Antibody Fv variants against a bacterial Roadblock/LC7 domain-containing protein

Target, a bacterial Roadblock/LC7 domain-containing protein: MDANALIDRLFALSSQIRYVAVRAADGVTMRERAGIADASASESDRYEELLVNPTLLTLVRQRGDIDCGGMRYVLIRYGRFFQFVRPLRDGHVSVAIEADADVLALAGDLDALLDAPL

Starting Fv, numbered sequentially along each chain: VH: QVQLQQSGPRLVRPSQTLSLTCAISGDSIDSELIFWSWIRQSPSRGLEWLGRTFHIPKWFDDYAVSVKSRITVNPDTSRNQFTLQLNSVTPEDTALYYCARHSLEPDSVSVAFDYWGQGTLVTVSS VL: QSALTQPASVSGSPGQSITISCTGTSSDVLLINFVSWYQQHPDKAPKVLLYEVSKRPSGVSSRFSGSKSGNTASLTISGLQAEDQADYHCSSGLVLFDVVFGGGTKLTVL

Structure prediction before any mutation:
Amino acid sequence: MDANALIDRLFALSSQIRYVAVRAADGVTMRERAGIADASASESDRYEELLVNPTLLTLVRQRGDIDCGGMRYVLIRYGRFFQFVRPLRDGHVSVAIEADADVLALAGDLDALLDAPL
Amino acid sequence: QVQLQQSGPRLVRPSQTLSLTCAISGDSIDSELIFWSWIRQSPSRGLEWLGRTFHIPKWFDDYAVSVKSRITVNPDTSRNQFTLQLNSVTPEDTALYYCARHSLEPDSVSVAFDYWGQGTLVTVSS
Amino acid sequence: QSALTQPASVSGSPGQSITISCTGTSSDVLLINFVSWYQQHPDKAPKVLLYEVSKRPSGVSSRFSGSKSGNTASLTISGLQAEDQADYHCSSGLVLFDVVFGGGTKLTVL
């Protein structure tokens, strides 16, 4: 899987995507849209992608597997943006989305793209 | 190969500070996805996790609730080592103290300690 | 009192299979999903056998296996050998959360 090619495809879905990360077995690739306002520090992004998001996905997946039909993705409302987080076979994808976006529609588009063979 | 070598005094008087050092070889203390813990063992309580320090991307620490008010775990990157300080000790702090490493694997967020120091028996007595 | 309960002792004969249990409280159902197992011989540091219930690190014998059911994790040792005589500890820990240990189990090989 080519993380940069996937990131290109994800950014192409909407101009309201601020940031994309792809975590795979061999590391994490993170990219922000050029010129983004109020960008987060790359150090805090690493904390999020290496510790927070894998932990959150693990807990929600385990809960969903009990009697909720599993997990598709997690959508988080931070103060300044939405964060879409979804597992891959060997990692996850994380997408930050502008607070004024139609986030449910975009989440559906993101989920459908990530369901396709990568 | 990773090795953890402990050092520090074996006798501490009540109300004083217990201090131990864990020197690391074969790994760097600031390696991402690596967590450095202190664990103690006594006949009455078995194994107890005390706390950890890790660097992702800055230094963080987490401490067990039972000792949180008295404990500090400090990294020392220049010496590639980390220390335990446990304040205001009592005889109930008498135990065999271990330092231990946990690495975060891509397929798991579960904690498992894959490398341990040799252990230091610390007695808290007048 | 530990959040994880183990039997104080178990015993078996060479060649048999034995199982050591590690039981959480009902309020900690997800605690069992993050169980690790350690073997500790006298005067030695613990050595990890299993993590996340059933995952086995490289170099650990396939005679050691793990499972869970309800609020109980289990370590099974097949083909019991004299050198398996040791203390066995379960733990549960999730990155960013506290780590807890069971009280330990002494295995005697008869």

All structures and binding changes described here were computed, and none was confirmed by measurement.

The first variant carried heavy-chain V111G in CDR-H3, where Val111 had no steady contact with the target. All told, it was predicted to bind more weakly than its parent, the starting design, and was dropped. No reliable pose emerged, but glycine may have loosened a loop that valine helped to shape.

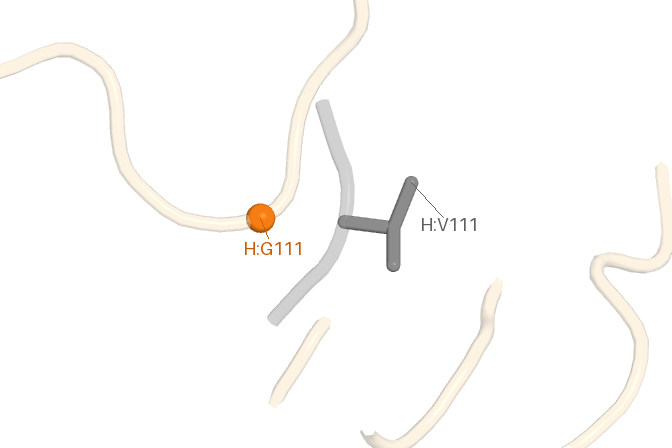
Heavy-chain V111G laid onto the parent's pose, with the old side chain gray, the new one orange and no target residue (blue in other close-ups) near enough to draw. In every panel, a dashed line is a polar contact in that particular model; the description keeps to bonds found in a majority of the models.

Heavy-chain L33W changed a CDR-H1 leucine that rested against target Leu50. In the presence of L33W, predicted binding appeared diminished, and the parent was retained. The variant could not be placed confidently, though the indole may have been too bulky for this spot.

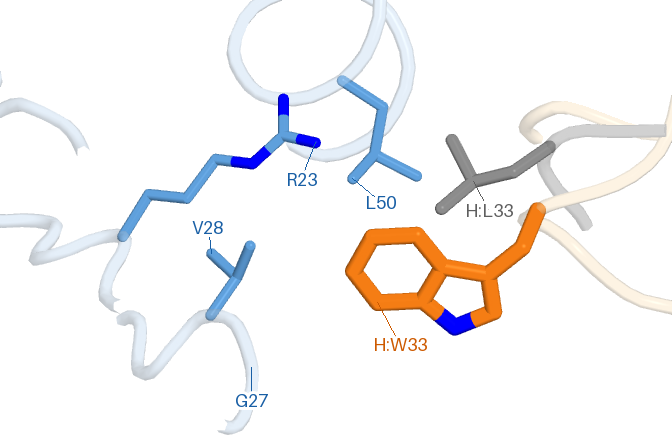
Heavy-chain L33W with target Arg23, Gly27, Val28 and Leu50.

Heavy-chain V109L was combined with light-chain N33D+L94F. Heavy-chain Val109 in CDR-H3 touched target Pro54 and Thr58. In the light chain, Asn33 in CDR-L1 packed against and hydrogen-bonded to target Gln62, while Leu94 in CDR-L3 met target Thr55 and Leu59. The combination counted as neutral for predicted binding and was not kept. Heavy-chain Leu109 had the same partners as valine, and light-chain Asp33 retained only the hydrogen bond. Light-chain Phe94 added target Thr58, but light-chain Leu96 lost target Leu51, so gains and losses may have cancelled.

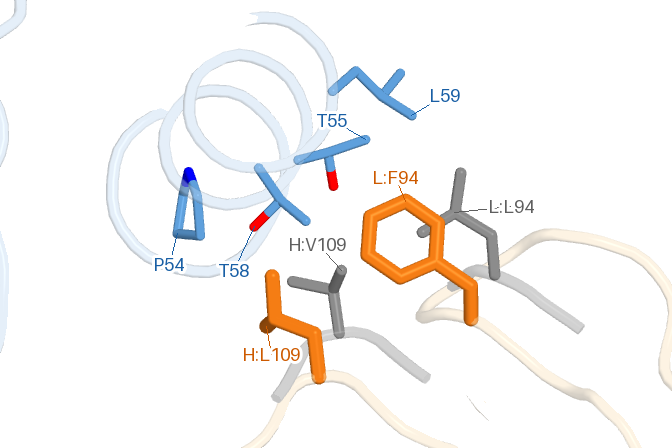
Heavy-chain V109L and light-chain L94F with target Pro54, Thr55, Thr58 and Leu59.

Heavy-chain V109T altered only the valine lying on target Pro54 and Thr58. With V109T in place, the binder was predicted to underperform the parent, so valine stayed. The pose was uncertain. Threonine resembles valine in shape but swaps a methyl for a hydroxyl, which suggested that this helical patch favored an aliphatic partner.

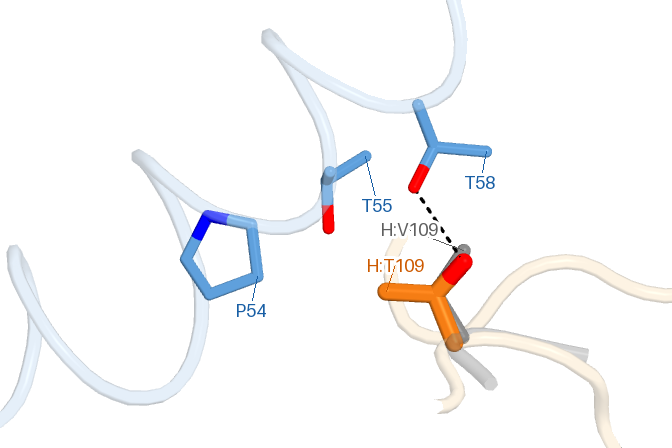
Heavy-chain V109T with target Pro54, Thr55 and Thr58.

Heavy-chain P106V+D107L changed neighbors in CDR-H3. Pro106 only grazed target Arg23 and Ala25, and Asp107 had no lasting contact. Overall, the variant was expected to bind much like the parent and was not adopted. Its Val106 packed against target Ala25 and its Leu107 against target Asp90, but these contacts brought no evident net benefit.

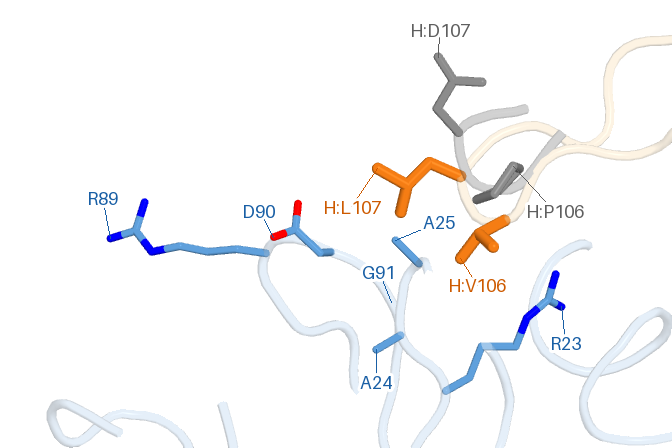
Heavy-chain P106V+D107L with target Arg23, Ala24, Ala25, Arg89, Asp90 and Gly91.

Heavy-chain H102Q+A112P replaced two CDR-H3 residues that had no steady hold on the target. With these edits present, modelled binding appeared unaffected, and the parent stood. Neither new residue engaged the target, which may explain the indifference, although heavy-chain Phe54 picked up target Tyr47.

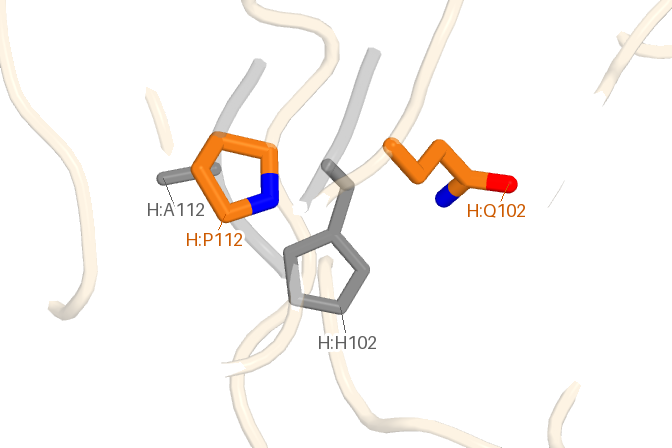
Heavy-chain H102Q+A112P, with no target residue near enough to draw.

Heavy-chain F35Y+F60D edited Phe35 in CDR-H1, which brushed target Leu51, and Phe60 in CDR-H2, which lay against target Tyr47. The pair was a loser for predicted binding and was discarded. No dependable pose was found. Replacing a ring-to-ring contact with a carboxylate was a plausible cause, but neither edit was tried alone.

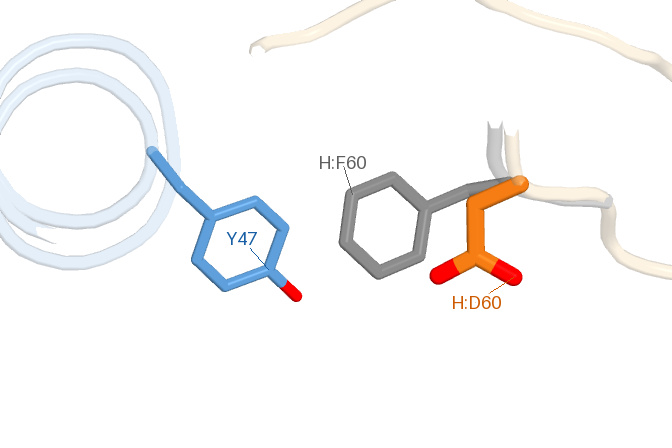
Heavy-chain F60D laid onto the parent's pose, with target Tyr47.

Heavy-chain P57Y+V109Y came with light-chain L94D. Heavy-chain Pro57 in CDR-H2 touched target Glu43, heavy-chain Val109 covered target Pro54 and Thr58, and light-chain Leu94 met target Thr55 and Leu59. With all three in place, the binder underperformed the parent in the predictions and was set aside. Its contacts could not be assigned reliably. The tyrosines may have crowded the interface, or the aspartate may have put a charge against a largely nonpolar surface.

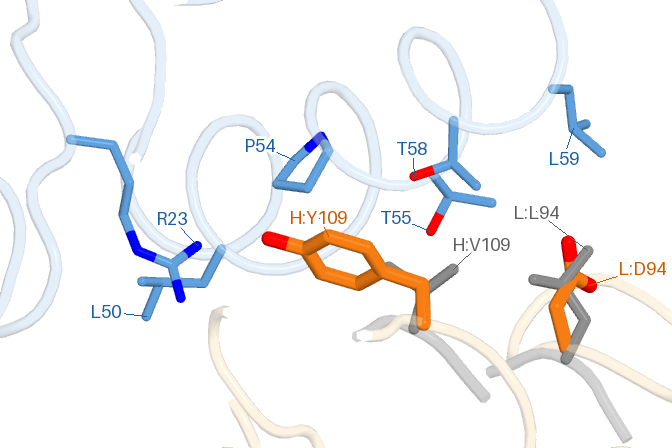
Heavy-chain V109Y and light-chain L94D with target Arg23, Leu50, Pro54, Thr55, Thr58 and Leu59.

Heavy-chain F54Y added a hydroxyl to the CDR-H2 ring that sat on target Leu51. On balance, the variant was computed to bind no differently, and phenylalanine stayed. The hydroxyl seemed tolerated, although the pose was too uncertain to show how.

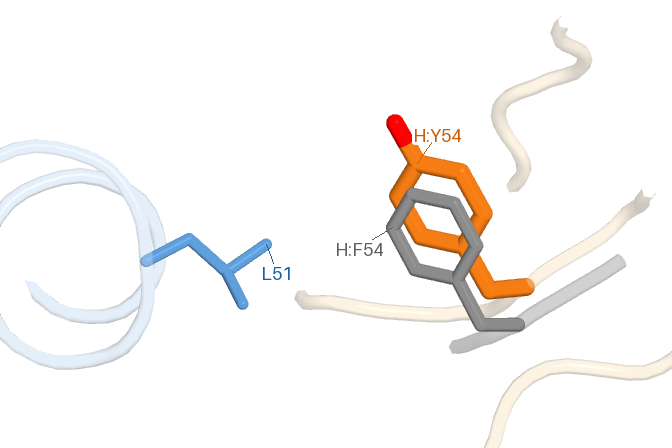
Heavy-chain F54Y with target Leu51.

Heavy-chain D107L was then tried alone, replacing the CDR-H3 aspartate that lacked a steady partner. In its presence, predicted binding appeared enhanced, and this variant became the parent. The new Leu107 packed against target Ala25 and Asp90. Heavy-chain Pro57 gained target Arg46, heavy-chain Pro106 settled onto target Ala25, and light-chain Leu96 reached target Val52, while heavy-chain Leu33 left target Leu50. Leucine probably added nonpolar contact and removed a like charge near target Asp90. The earlier neutral pairing suggested that P106V had offset this benefit.

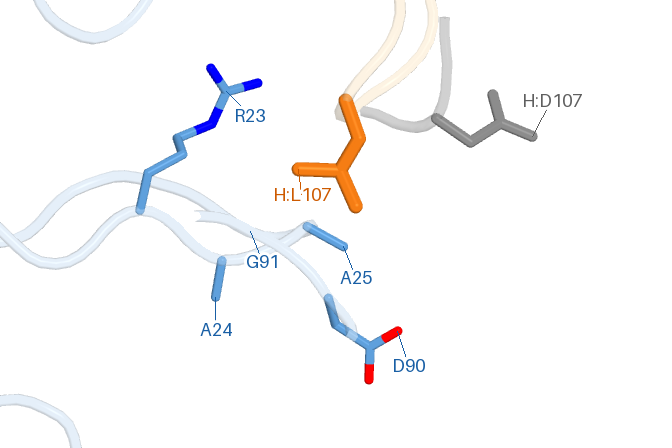
Heavy-chain D107L with target Arg23, Ala24, Ala25, Asp90 and Gly91.

Heavy-chain F60Y+H102M+P106Y followed. In the parent, Phe60 touched target Tyr47, Pro106 touched target Ala25, and His102 had no stable contact. The set was a winner for predicted binding and became the parent. Heavy-chain Tyr60 stayed on target Tyr47, and Met102 still made no steady contact. Heavy-chain Tyr106 packed against target Arg23, Ala25 and Gly27 and hydrogen-bonded to the backbone of target Ala24 and Gly27. Light-chain Leu30 replaced light-chain Phe34 on target Leu59, while heavy-chain Leu107 and Val109 lost target Asp90 and Thr55, respectively. Tyrosine offers both a flat face and a hydrogen-bonding group, which may suit the target's strands and intervening loop, but no variant isolated its contribution.

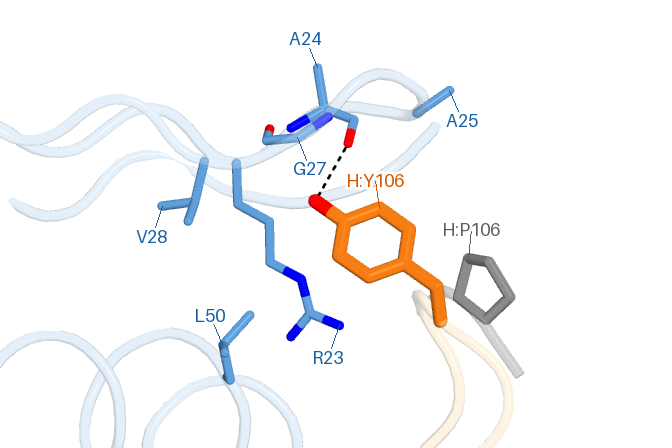
Heavy-chain P106Y with target Arg23, Ala24, Ala25, Gly27, Val28 and Leu50.

Light-chain L94T changed the CDR-L3 leucine, which in this parent lay on target Thr55. With L94T in place, the binder was predicted to fall far short of the parent, so leucine was retained. No trustworthy pose was obtained. Phenylalanine here had been part of a neutral variant and aspartate part of a losing one, so the position probably needed a sizeable hydrophobic side chain.

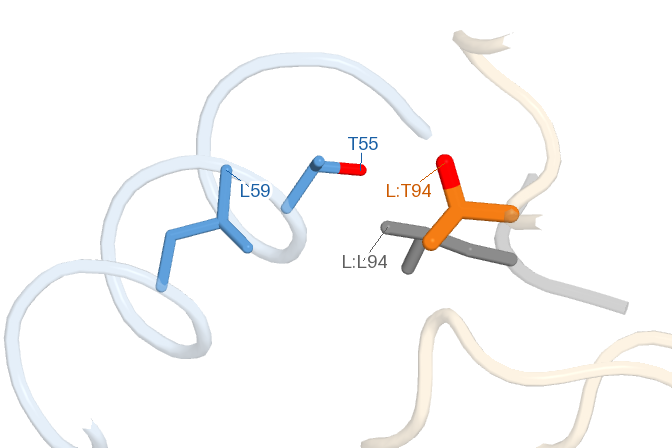
Light-chain L94T with target Thr55 and Leu59.

Heavy-chain L104M+A112Y edited CDR-H3, where Leu104 only skimmed target Leu51 and Ala112 had no steady contact. All told, the variant was predicted to bind more strongly, and it became the parent. Its Met104 packed against target Leu51, its Tyr112 found no lasting partner on the target, and heavy-chain Tyr106 gained target Leu50. The longer, flexible methionine may have fitted better, or Tyr112 may have braced the loop; the two effects were not separated.

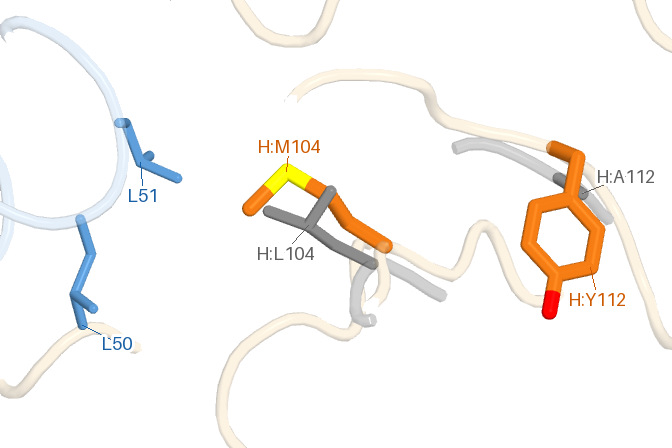
Heavy-chain L104M+A112Y with target Leu50 and Leu51.

Heavy-chain Y106E was paired with light-chain F34Y. Heavy-chain Tyr106 touched target Arg23, Ala24, Ala25, Gly27 and Leu50 and made its backbone hydrogen bonds, while light-chain Phe34 in CDR-L1 rested on target Thr58. With both edits present, modelled binding appeared diminished, and neither was kept. Heavy-chain Glu106 formed only a salt bridge with target Arg23, and heavy-chain Leu107 gained target Ala24. In the light chain, Tyr34 hydrogen-bonded to target Gln62, but Asn33 lost its own bond there and Leu94 lost target Leu59. The new polar contacts probably did not repay the lost packing and hydrogen bonds, though either edit could have been responsible.

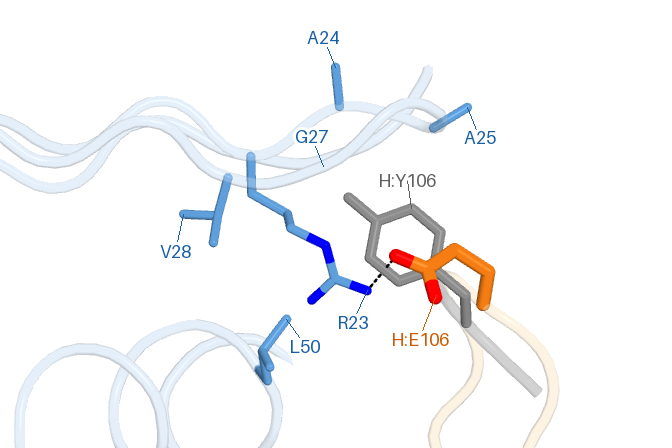
Heavy-chain Y106E with target Arg23, Ala24, Ala25, Gly27, Val28 and Leu50.

The best design carried heavy-chain F60Y+H102M+L104M+P106Y+D107L+A112Y and an unchanged light chain. It had a confidently modelled interface and was predicted to bind far better than the start.

Final sequence: VH: QVQLQQSGPRLVRPSQTLSLTCAISGDSIDSELIFWSWIRQSPSRGLEWLGRTFHIPKWYDDYAVSVKSRITVNPDTSRNQFTLQLNSVTPEDTALYYCARMSMEYLSVSVYFDYWGQGTLVTVSS VL: QSALTQPASVSGSPGQSITISCTGTSSDVLLINFVSWYQQHPDKAPKVLLYEVSKRPSGVSSRFSGSKSGNTASLTISGLQAEDQADYHCSSGLVLFDVVFGGGTKLTVL

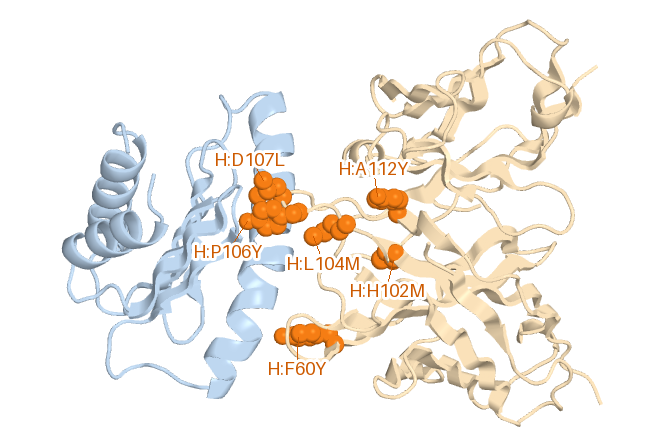
The final complex, with the target pale blue, the binder pale orange and side chains that differ from the start as orange spheres.

The predictions favored mostly hydrophobic cover for the target's helical surface. Heavy-chain Phe54 and Tyr60 met target Tyr47, while heavy-chain Phe35, Phe54, Ile56 and Met104 and light-chain Leu96 surrounded target Leu51. The target stretch from Pro54 to Leu59 suited an aliphatic residue at heavy-chain 109 and a large nonpolar one at light-chain 94. Polar contacts persisted from heavy-chain Glu32 to target Arg46 and from light-chain Asn33 to target Gln62. Against target Arg23 to Gly27, the favored design presented tyrosine at heavy-chain 106 and leucine, rather than aspartate, at 107.

The predictions disfavored threonine at heavy-chain 109 and especially at light-chain 94, along with tryptophan at heavy-chain 33 and glycine at heavy-chain 111. Acidic residues at heavy-chain 60 or 106 or light-chain 94 also looked worth avoiding, though each was tried only alongside other edits.